# Design review of an antibody Fv against a Cupriavidus DUF2622 protein

The target was a DUF2622 domain-containing protein from an unclassified Cupriavidus; the sequence used may represent one domain of it.

Target sequence: MQYLVRVTIHNGTGEEYAALHKQMEAISFHRYVRDGSTGKYSVLPDATYIGERAEDGGSIRDAVSRIAATCAPAKAAPEVFVTLSSGTWWSGLRQAA

The site combined parts of its helices with neighbouring loops, and the binder was an antibody Fv with heavy (HC) and light (LC) chains.

Starting design: VH: EVQLVESGGGLVQPGGSLRLSCAASEFTVSDYFMSWVRQAPGKGLEWVSVILSSGSTHYADSVKGRFTISRDSSKNTLYLQMNSLRAEDTAVYYCARLNSSESLEYWGQGTLVTVSS VL: DIQMTQPPSPLFASVGDRVTITCRASQSVFDFLAWYQQKPGKAPKLLIYKADSLESGVPSRFSGSGSETEFTLTISSLQPDDFATYYCQQHLAFPLTFGQGTKVEIK

Backbone model:
């Protein structure tokens, strides 16, 4: 199933978000989308990820919540939002290099 | 009952090629994540490759660039194309279907690939 | 890559014993861990997924516990059918990785 995941680390630093991006990539969640017609990549808004996994959304939410907490152990519990994605549309996104 | 039947194993020389097949029954191959896992004689299990429901693929570093996982929905069959084979590729190759926790729930019987001069 | 380590094999046991097999991950895998049983000449069989969920058709004497980096498979009362090799495997990240296996042998 394809999921969209949005994370907020309360008062998160650039270093904490960089660690989060790396950990999310390791579990197949990417900060970019590919335009099927052009092959070009666009960068999703801050701490927004899209990925394909077989697990249910609750399991994804729990894993991401633990990852974000590990990336920012001194901060309040992170905000995590997970939804199924059946299609994507975007505008105004930065193009990846 | 869910069944997976591998075929296409055999003896091949180093540098050779071989295509493995995994015929599936009682489910549609493209609805699930499907994986190849291998086991060298007397050794443990090693994950080889997966194809996701979308058709996206992932490979172990040891086989990247040499092996290609694919499927044919009309034949309900998973494939592993193995090129540039090496002695260390000698193993029993299993196909498996992943469950909703990405665990390998159903396995075939395996097919032996021997790479030897 | 996430390395999965099982302590030295084999593990000797008698019918009726309580058997525990451990597995350690090189980094947290949360509860994304599975256990497999394999007998000689046979394909592996899934026993436990998500660390502690029993697969359908698996006897209730099998149980899983642990989280993060330390996991245990327990056989509450070993039966003759349980002499086999047991593998742990993380399913958090690609590449999927297995422990080296723990063979349970008759004492």

Binder residues carry HC or LC, unprefixed residues belong to the target, and numbering is sequential along each chain. The site's loop from Glu52 to Asp56 was highly charged. Helical Ala26, Ile27, Ala63 and Ile67 offered nonpolar surface, accompanied by Met1, Ser28, Ser59 and Arg66.

All structures and binding effects described here were computed, and none was measured in a laboratory. In each round a script changed the best design so far, called the parent.

## The Glu52 loop and the Ala63 helix

Round 1 introduced HC S54I + LC F30E, and the modelled interaction got weaker. HC Ile54 kept the backbone hydrogen bond to Glu52 but replaced serine's side-chain bond with packing. LC Glu30 gained a salt bridge to Arg66 and lost contact with Ile67. These losses may have outweighed both the bridge and new LC contacts with Ala26.

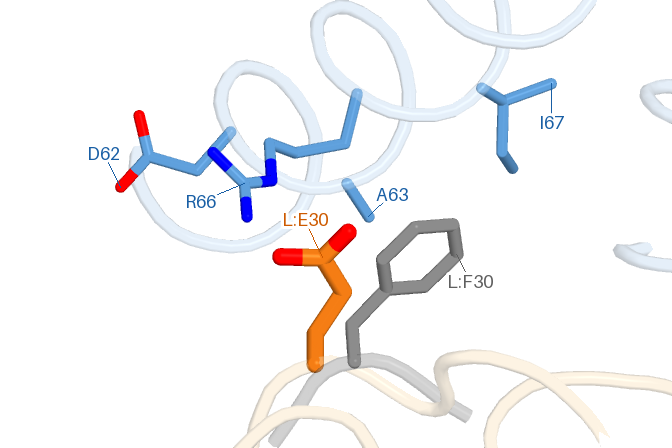
LC F30E beside Asp62, Ala63, Arg66 and Ile67, with the old side chain gray, the new one orange and target residues blue. Dashes in these pictures mark polar contacts in a single prediction; some don't hold up in repeat predictions, and the text doesn't count them.

In round 2, HC F33Y + HC S100E lowered predicted affinity. HC Tyr33 still lay against Glu52, Arg53 and Ala54, adding hydrogen bonds to Glu52 and the Met1 backbone. However, HC Glu100 lost serine's backbone pairing with Glu55. An acid may have been unwelcome so near Glu55, though either change could have been responsible.

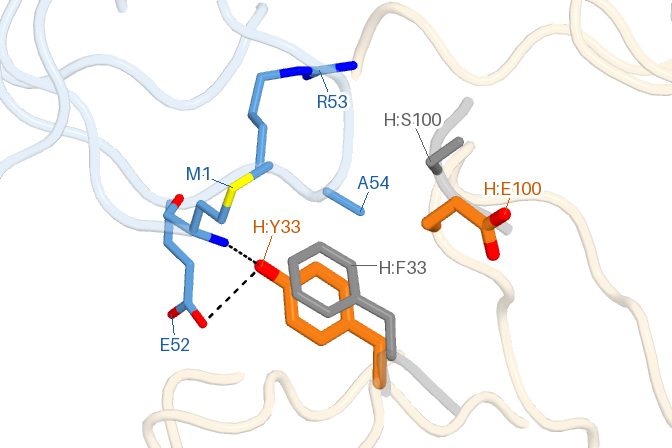
HC F33Y + HC S100E, shown with Met1, Glu52, Arg53 and Ala54.

Round 3, HC S53K + LC F30L, was predicted to bind more tightly and became the parent. HC Lys53 kept the backbone bond to Glu52 without forming a salt bridge, although its charge may have suited the acidic loop. LC Leu30 retained Ala63 and Arg66 while exchanging Ile67 for Asp62. Elsewhere, HC His58 bonded to Ser28, and LC Ala93 and LC Phe94 engaged Ala26, while HC Ser100 released Glu55. The benefit could not be assigned to either change alone.

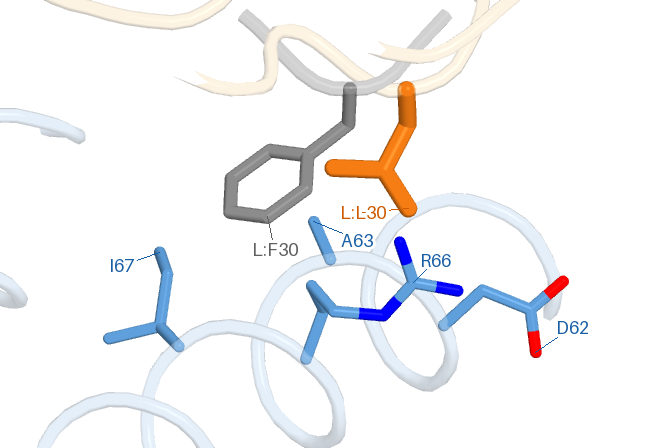
LC F30L with Asp62, Ala63, Arg66 and Ile67.

With HC L52V + LC F32M, round 4 came out far behind in the prediction. HC Val52 still touched Glu52, but LC Met32 kept only Glu55, whereas phenylalanine had also covered Ser59 and Ala63. The bond from HC His58 to Ser28 disappeared too. Both the shorter HC side chain and the missing LC ring were plausible causes.

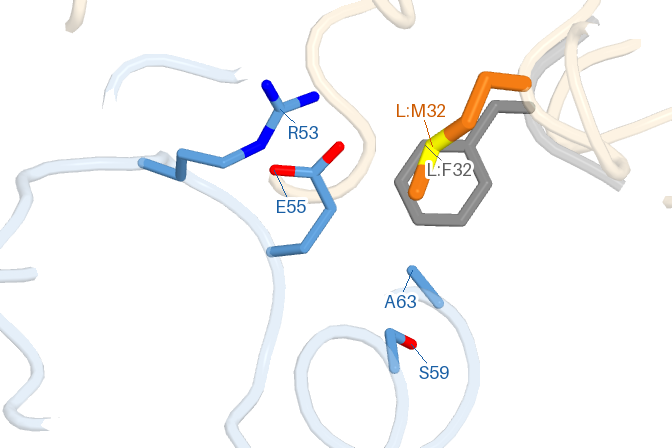
LC F32M near Arg53, Glu55, Ser59 and Ala63.

Round 5 combined HC F33Y + HC L52Y and was predicted to bind worse. HC Tyr33 made hydrogen bonds to Glu52 and the backbones of Met1 and Arg53, and HC Tyr52 met Glu52 as leucine had. Meanwhile HC Lys53 lost its bond to Glu52, and HC His58 its bond to Ser28. Both designs containing HC Tyr33 had fallen behind, suggesting that its new bonds did not repay the cost of accommodating a hydroxyl.

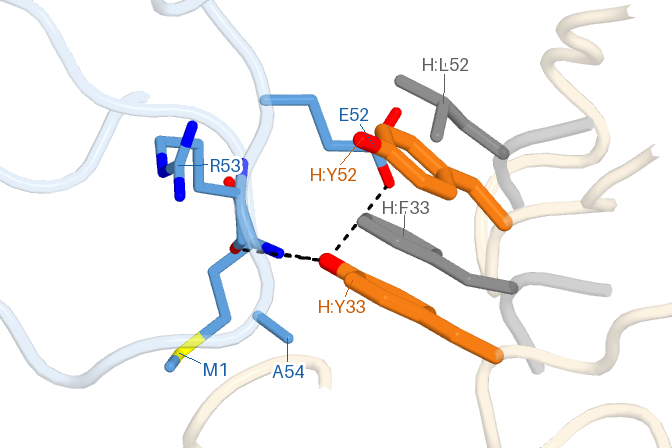
HC F33Y + HC L52Y beside Met1, Glu52, Arg53 and Ala54.

HC F33L + LC S28L left predicted affinity about the same in round 6, so the parent stayed. HC Leu33 reached Ala54 but gave up the ring's contacts with Glu52 and Arg53. LC Leu28 rested against Arg66, which serine had only grazed. The loss and gain may have cancelled, or both may have mattered little.

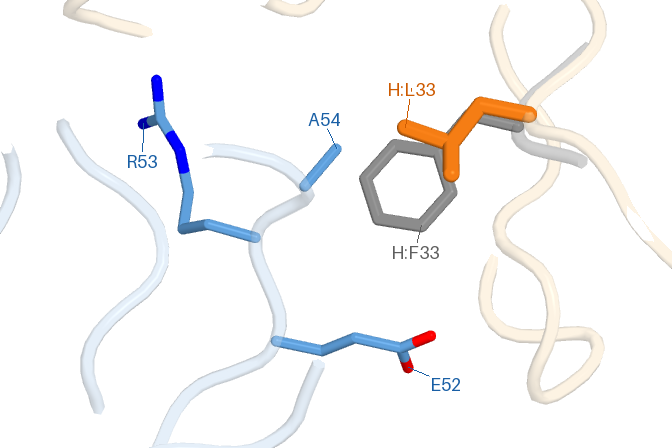
HC F33L with Glu52, Arg53 and Ala54.

## Around Arg53 and Glu55

Round 7 brought HC K53Y + HC E102K, and the modelled interaction became much weaker. HC Glu102 had formed a salt bridge with Arg53 and a hydrogen bond to the Ala54 backbone. Lysine lost both and put a positive charge beside Arg53, a likely source of repulsion. HC Tyr53 added packing against Met1 and Glu52, but its own effect could not be separated.

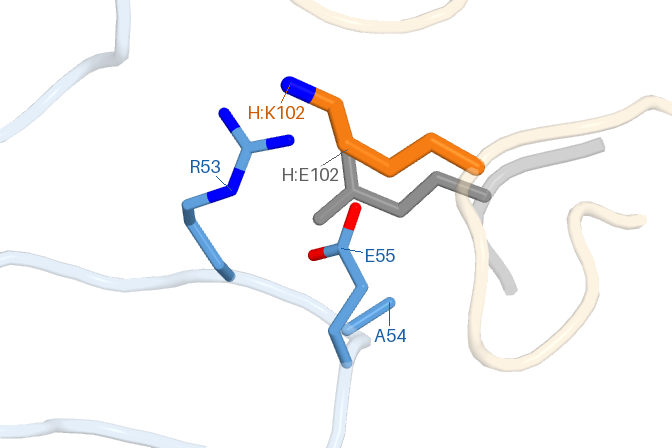
HC E102K next to Arg53, Ala54 and Glu55.

In round 8, LC F32M + LC F94Y finished about level with the parent in the prediction and was not kept. LC Met32 only skimmed Glu55 and Ala63, while LC Tyr94 lost phenylalanine's backbone bond to Ala26 and most contact with Ser28. These thinner contacts did not explain the even result. Either HC Val52 had driven much of the loss in round 4, or LC Tyr94 somehow compensated here.

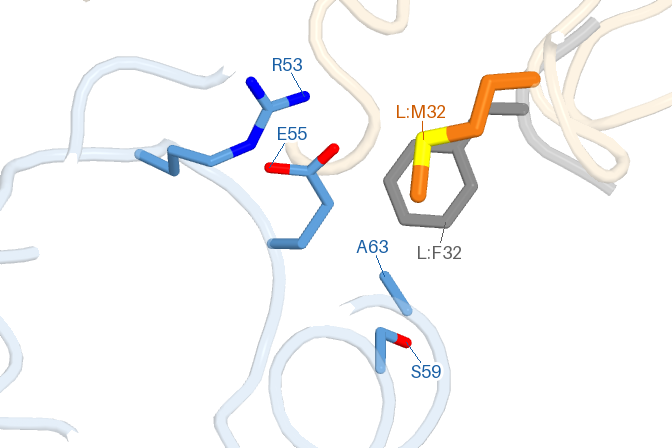
LC F32M, drawn with Arg53, Glu55, Ser59 and Ala63.

## The third LC loop at Ile27 and Arg53

Round 9, HC S101N + LC L92F, was predicted to bind more weakly. HC Asn101 stayed at the fringe of Glu55, as serine had. LC Phe92 preserved leucine's packing against Ile27 and its backbone bond to Arg53, and also reached Ile67. The contacts offered no clear reason for the decline.

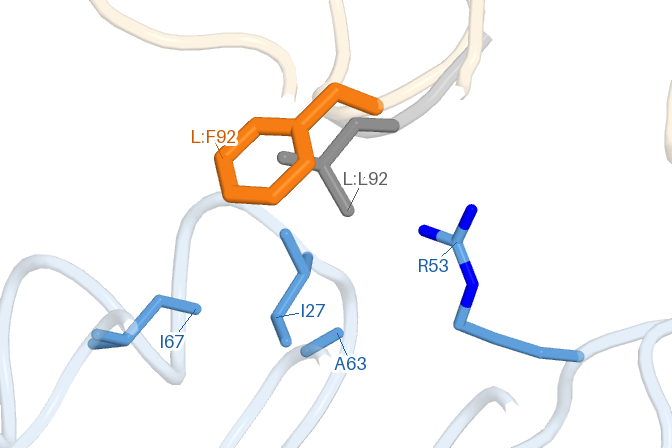
LC L92F among Ile27, Arg53, Ala63 and Ile67.

With LC L30F + LC L92M in round 10, predicted affinity was much lower. The restored LC Phe30 touched Ile67 instead of Asp62, and LC Met92 kept leucine's partners. Other residues lost their hold: LC Ala93 and LC Phe94 on Ala26, and HC His58 on Ser28. The pair may have shifted the Fv away from that edge of the site.

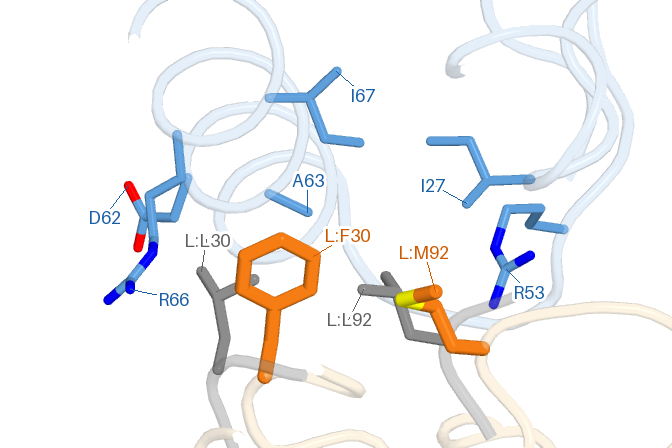
LC L30F + LC L92M with Ile27, Arg53, Asp62, Ala63, Arg66 and Ile67.

Round 11 tested HC F33Q + LC H91W, which was predicted to bind far worse. In the parent, HC Phe33 covered Glu52 through Ala54 and LC His91 made a backbone hydrogen bond to Arg53. The variant could not be placed reliably on the target, so lost nonpolar packing and crowding by tryptophan remained conjectures.

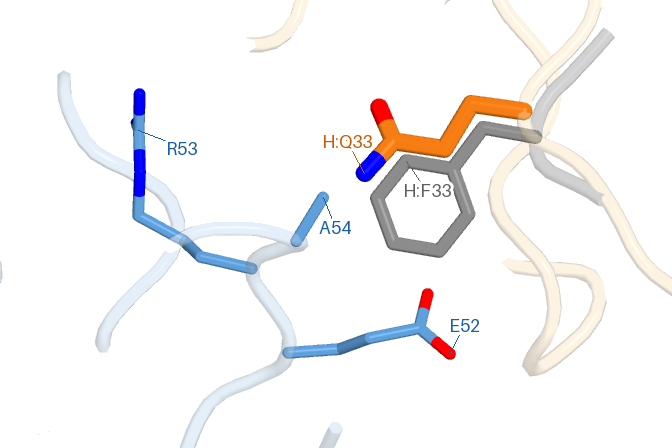
HC F33Q, shown with Glu52, Arg53 and Ala54.

HC H58L + LC L92F made little difference to predicted binding in round 12, and the parent was retained. HC Leu58 could not replace histidine's hydrogen bond to Ser28. LC Phe92 again added Ile67, while LC Phe32 and LC Lys50 let go of Ser59. The bonds to these serines therefore looked dispensable in this setting, and LC Phe92 did not always bring a predicted loss.

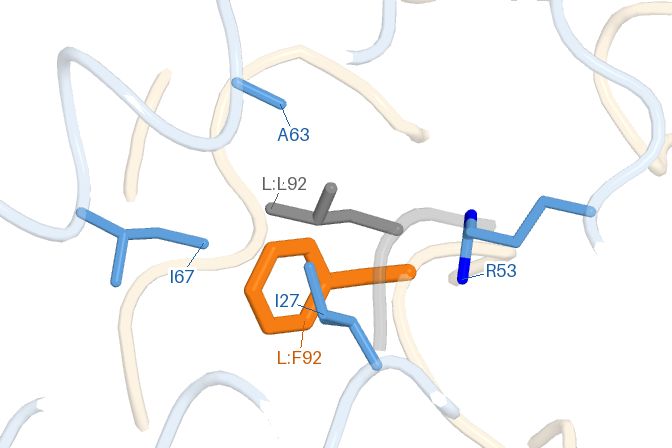
LC L92F beside Ile27, Arg53, Ala63 and Ile67.

## The acidic stretch at Glu55 and Asp56

Round 13 paired HC E102G + LC F32Y; the modelled interaction got stronger, and this design became the parent. HC Gly102 gave up the salt bridge to Arg53 and the bond to Ala54, but also removed a negative charge beside Glu55. LC Tyr32 kept a ring against Glu55 and Ala63 and added a hydrogen bond to Glu55. HC Ser100 regained its backbone pairing with Glu55 and LC Asp31 bridged to Arg66, although bonds to Ser28 and Ser59 went. A more favorable environment for Glu55 plausibly explained the joint gain. The Arg53 bridge was evidently expendable here, which pointed toward repulsion in round 7.

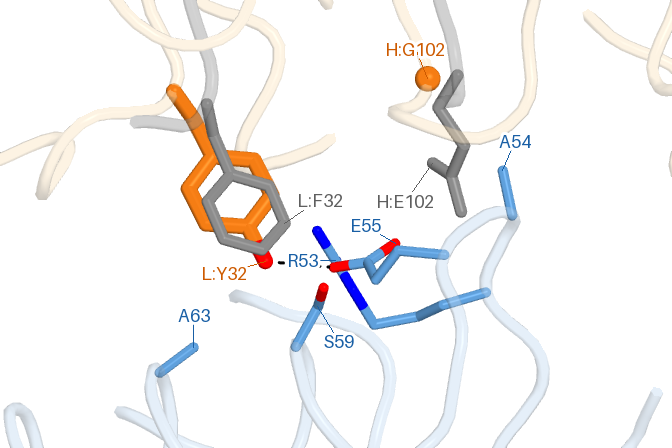
HC E102G + LC F32Y with Arg53, Ala54, Glu55, Ser59 and Ala63.

In round 14, HC S100D + LC L92G sharply lowered predicted affinity. The backbone bond at HC position 100 moved from Glu55 to Asp56, with the new aspartate close to that like charge. LC Gly92 kept the backbone bond to Arg53 but had no side chain to cover Ile27, and LC Tyr32 lost its bond to Glu55. Repulsion and lost hydrophobic contact could both have contributed.

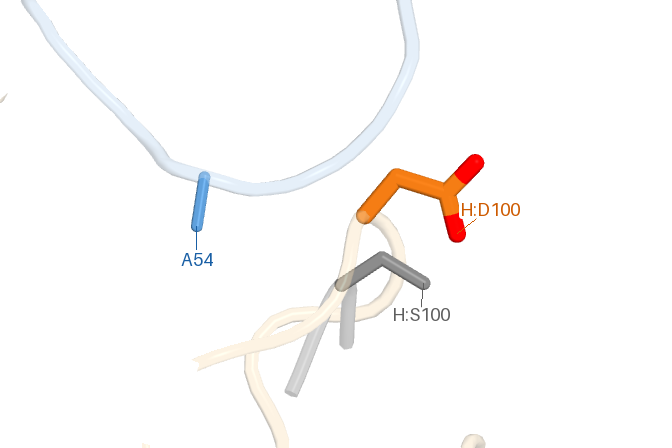
HC S100D, drawn with Ala54.

Round 15, HC F33N + LC Y32H, fell far behind in the prediction. It replaced the phenylalanine lying along Glu52 through Ala54 and the tyrosine bonded to Glu55 with smaller polar residues. Reduced packing was a reasonable explanation, but the modelled complex was too uncertain to reveal new contacts.

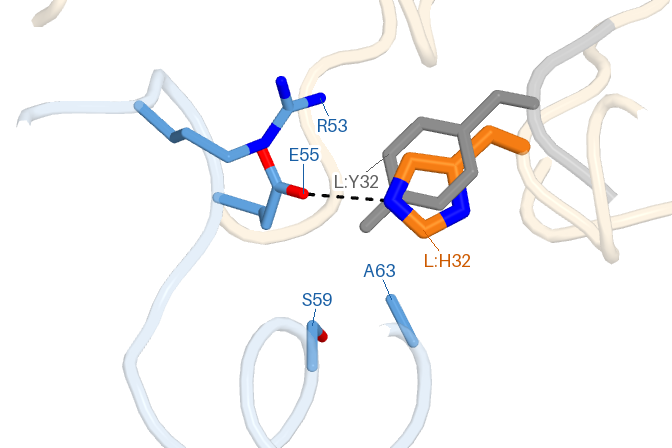
LC Y32H with Arg53, Glu55, Ser59 and Ala63.

## The edge from Ala26 to Ser28

After HC L52F + LC L30F in round 16, predicted affinity was essentially unchanged, and the parent stood. HC Phe52 reached Ser28 as well as Glu52. HC His58 bonded to Ser28, LC His91 bonded to Arg53, and LC Ala93 met Ala26. LC Phe30 touched the same helix residues as leucine, but the bridge from LC Asp31 to Arg66 vanished, possibly offsetting those gains.

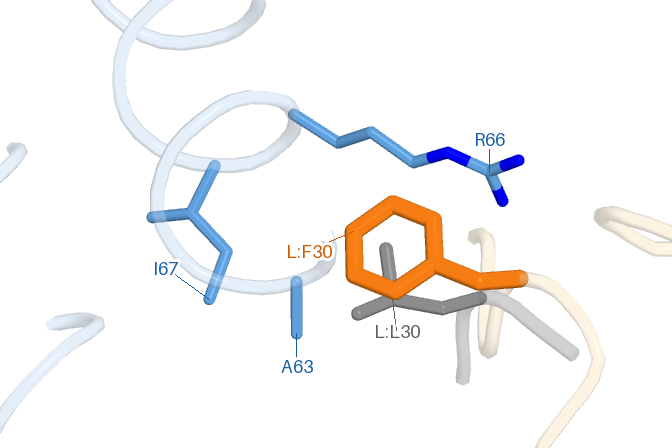
LC L30F against Ala63, Arg66 and Ile67.

Round 17 used HC L52F + LC F94Y, came out ahead in the prediction and supplied the new parent. HC Phe52 again spanned Ser28 and Glu52, with the same gains at HC His58, LC His91 and LC Ala93. LC Tyr94 settled against Ser28, which phenylalanine had only brushed, and paired its backbone with that of Ala26. This time the LC Asp31 bridge survived. The advantage over round 16 could have come from adding LC Tyr94, keeping LC Leu30, or both.

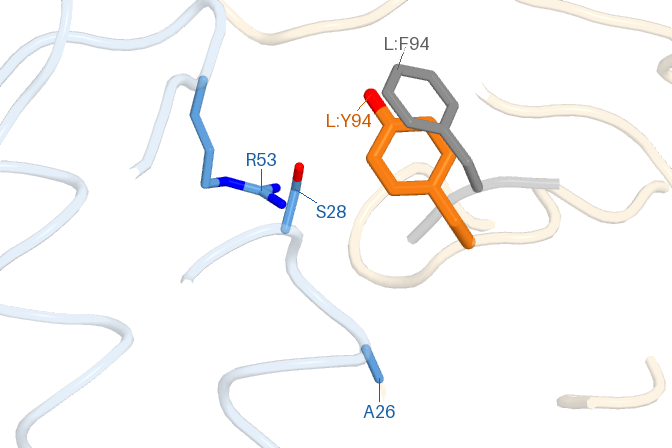
LC F94Y near Ala26, Ser28 and Arg53.

In round 18, HC N99I + LC L92E was predicted to bind much more weakly. HC Asn99 had made only marginal contact with Ala54, whereas LC Leu92 had covered Ile27. No dependable arrangement emerged for the variant. A carboxylate facing a hydrophobic patch would be costly, though HC Ile99 might also have disturbed its own loop.

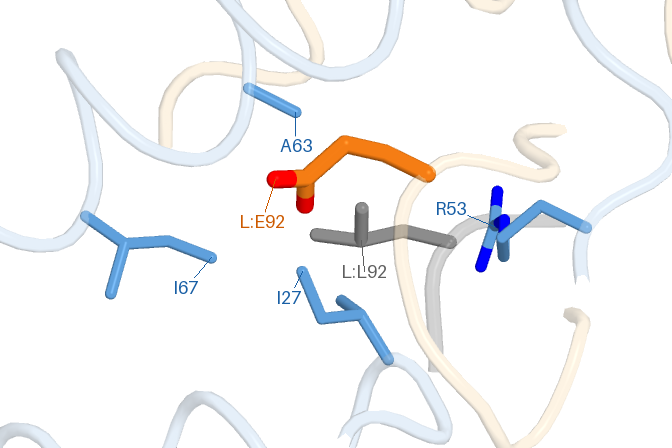
LC L92E, shown with Ile27, Arg53, Ala63 and Ile67.

## The whole interface

The round 17 design was the best overall, with a confidently modelled interface and far better predicted binding than the start. It carried HC L52F + HC S53K + HC E102G and LC F30L + LC F32Y + LC F94Y.

Final design: VH: EVQLVESGGGLVQPGGSLRLSCAASEFTVSDYFMSWVRQAPGKGLEWVSVIFKSGSTHYADSVKGRFTISRDSSKNTLYLQMNSLRAEDTAVYYCARLNSSGSLEYWGQGTLVTVSS VL: DIQMTQPPSPLFASVGDRVTITCRASQSVLDYLAWYQQKPGKAPKLLIYKADSLESGVPSRFSGSGSETEFTLTISSLQPDDFATYYCQQHLAYPLTFGQGTKVEIK

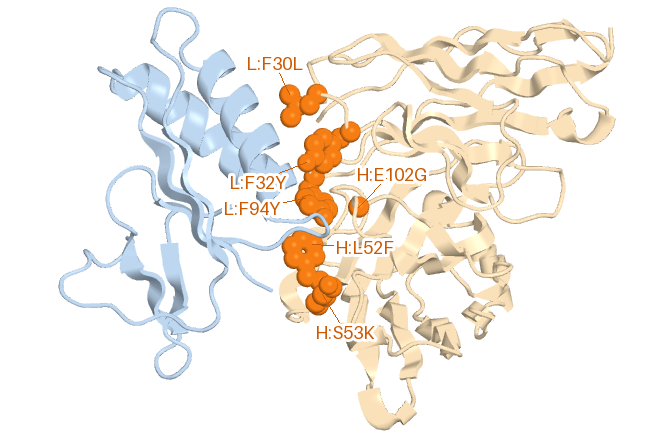
The whole final complex, with the target pale blue, the binder pale orange and side chains that differ from the start as orange spheres.

Because changes always came in pairs, preferences at single positions remained inferences. Along the charged loop, the predictions favored phenylalanine at HC 33 and HC 52, with HC Lys53 and HC Ser54 hydrogen bonding to Glu52. Around Glu55 they favored uncharged partners: small residues at HC 100 and HC 102, and a tyrosine at LC 32 that could both pack and bond.

On the helical surface they favored leucine at LC 30 and LC 92, covering Ala63, Ile67 and Ile27, with acidic LC Asp31 and LC Glu68 facing Arg66. LC His91 held Arg53 through a backbone bond, while LC Ala93, LC Tyr94 and HC His58 completed the edge at Ala26 and Ser28.

The predictions disfavored designs with a polar replacement at HC 33, an acid at HC 100, lysine at HC 102, or glycine, methionine or glutamate at LC 92. Extra contacts alone were a poor guide. Predicted binding was best when nonpolar packing was preserved and the binder kept like charges away from Arg53, Glu55 and Asp56.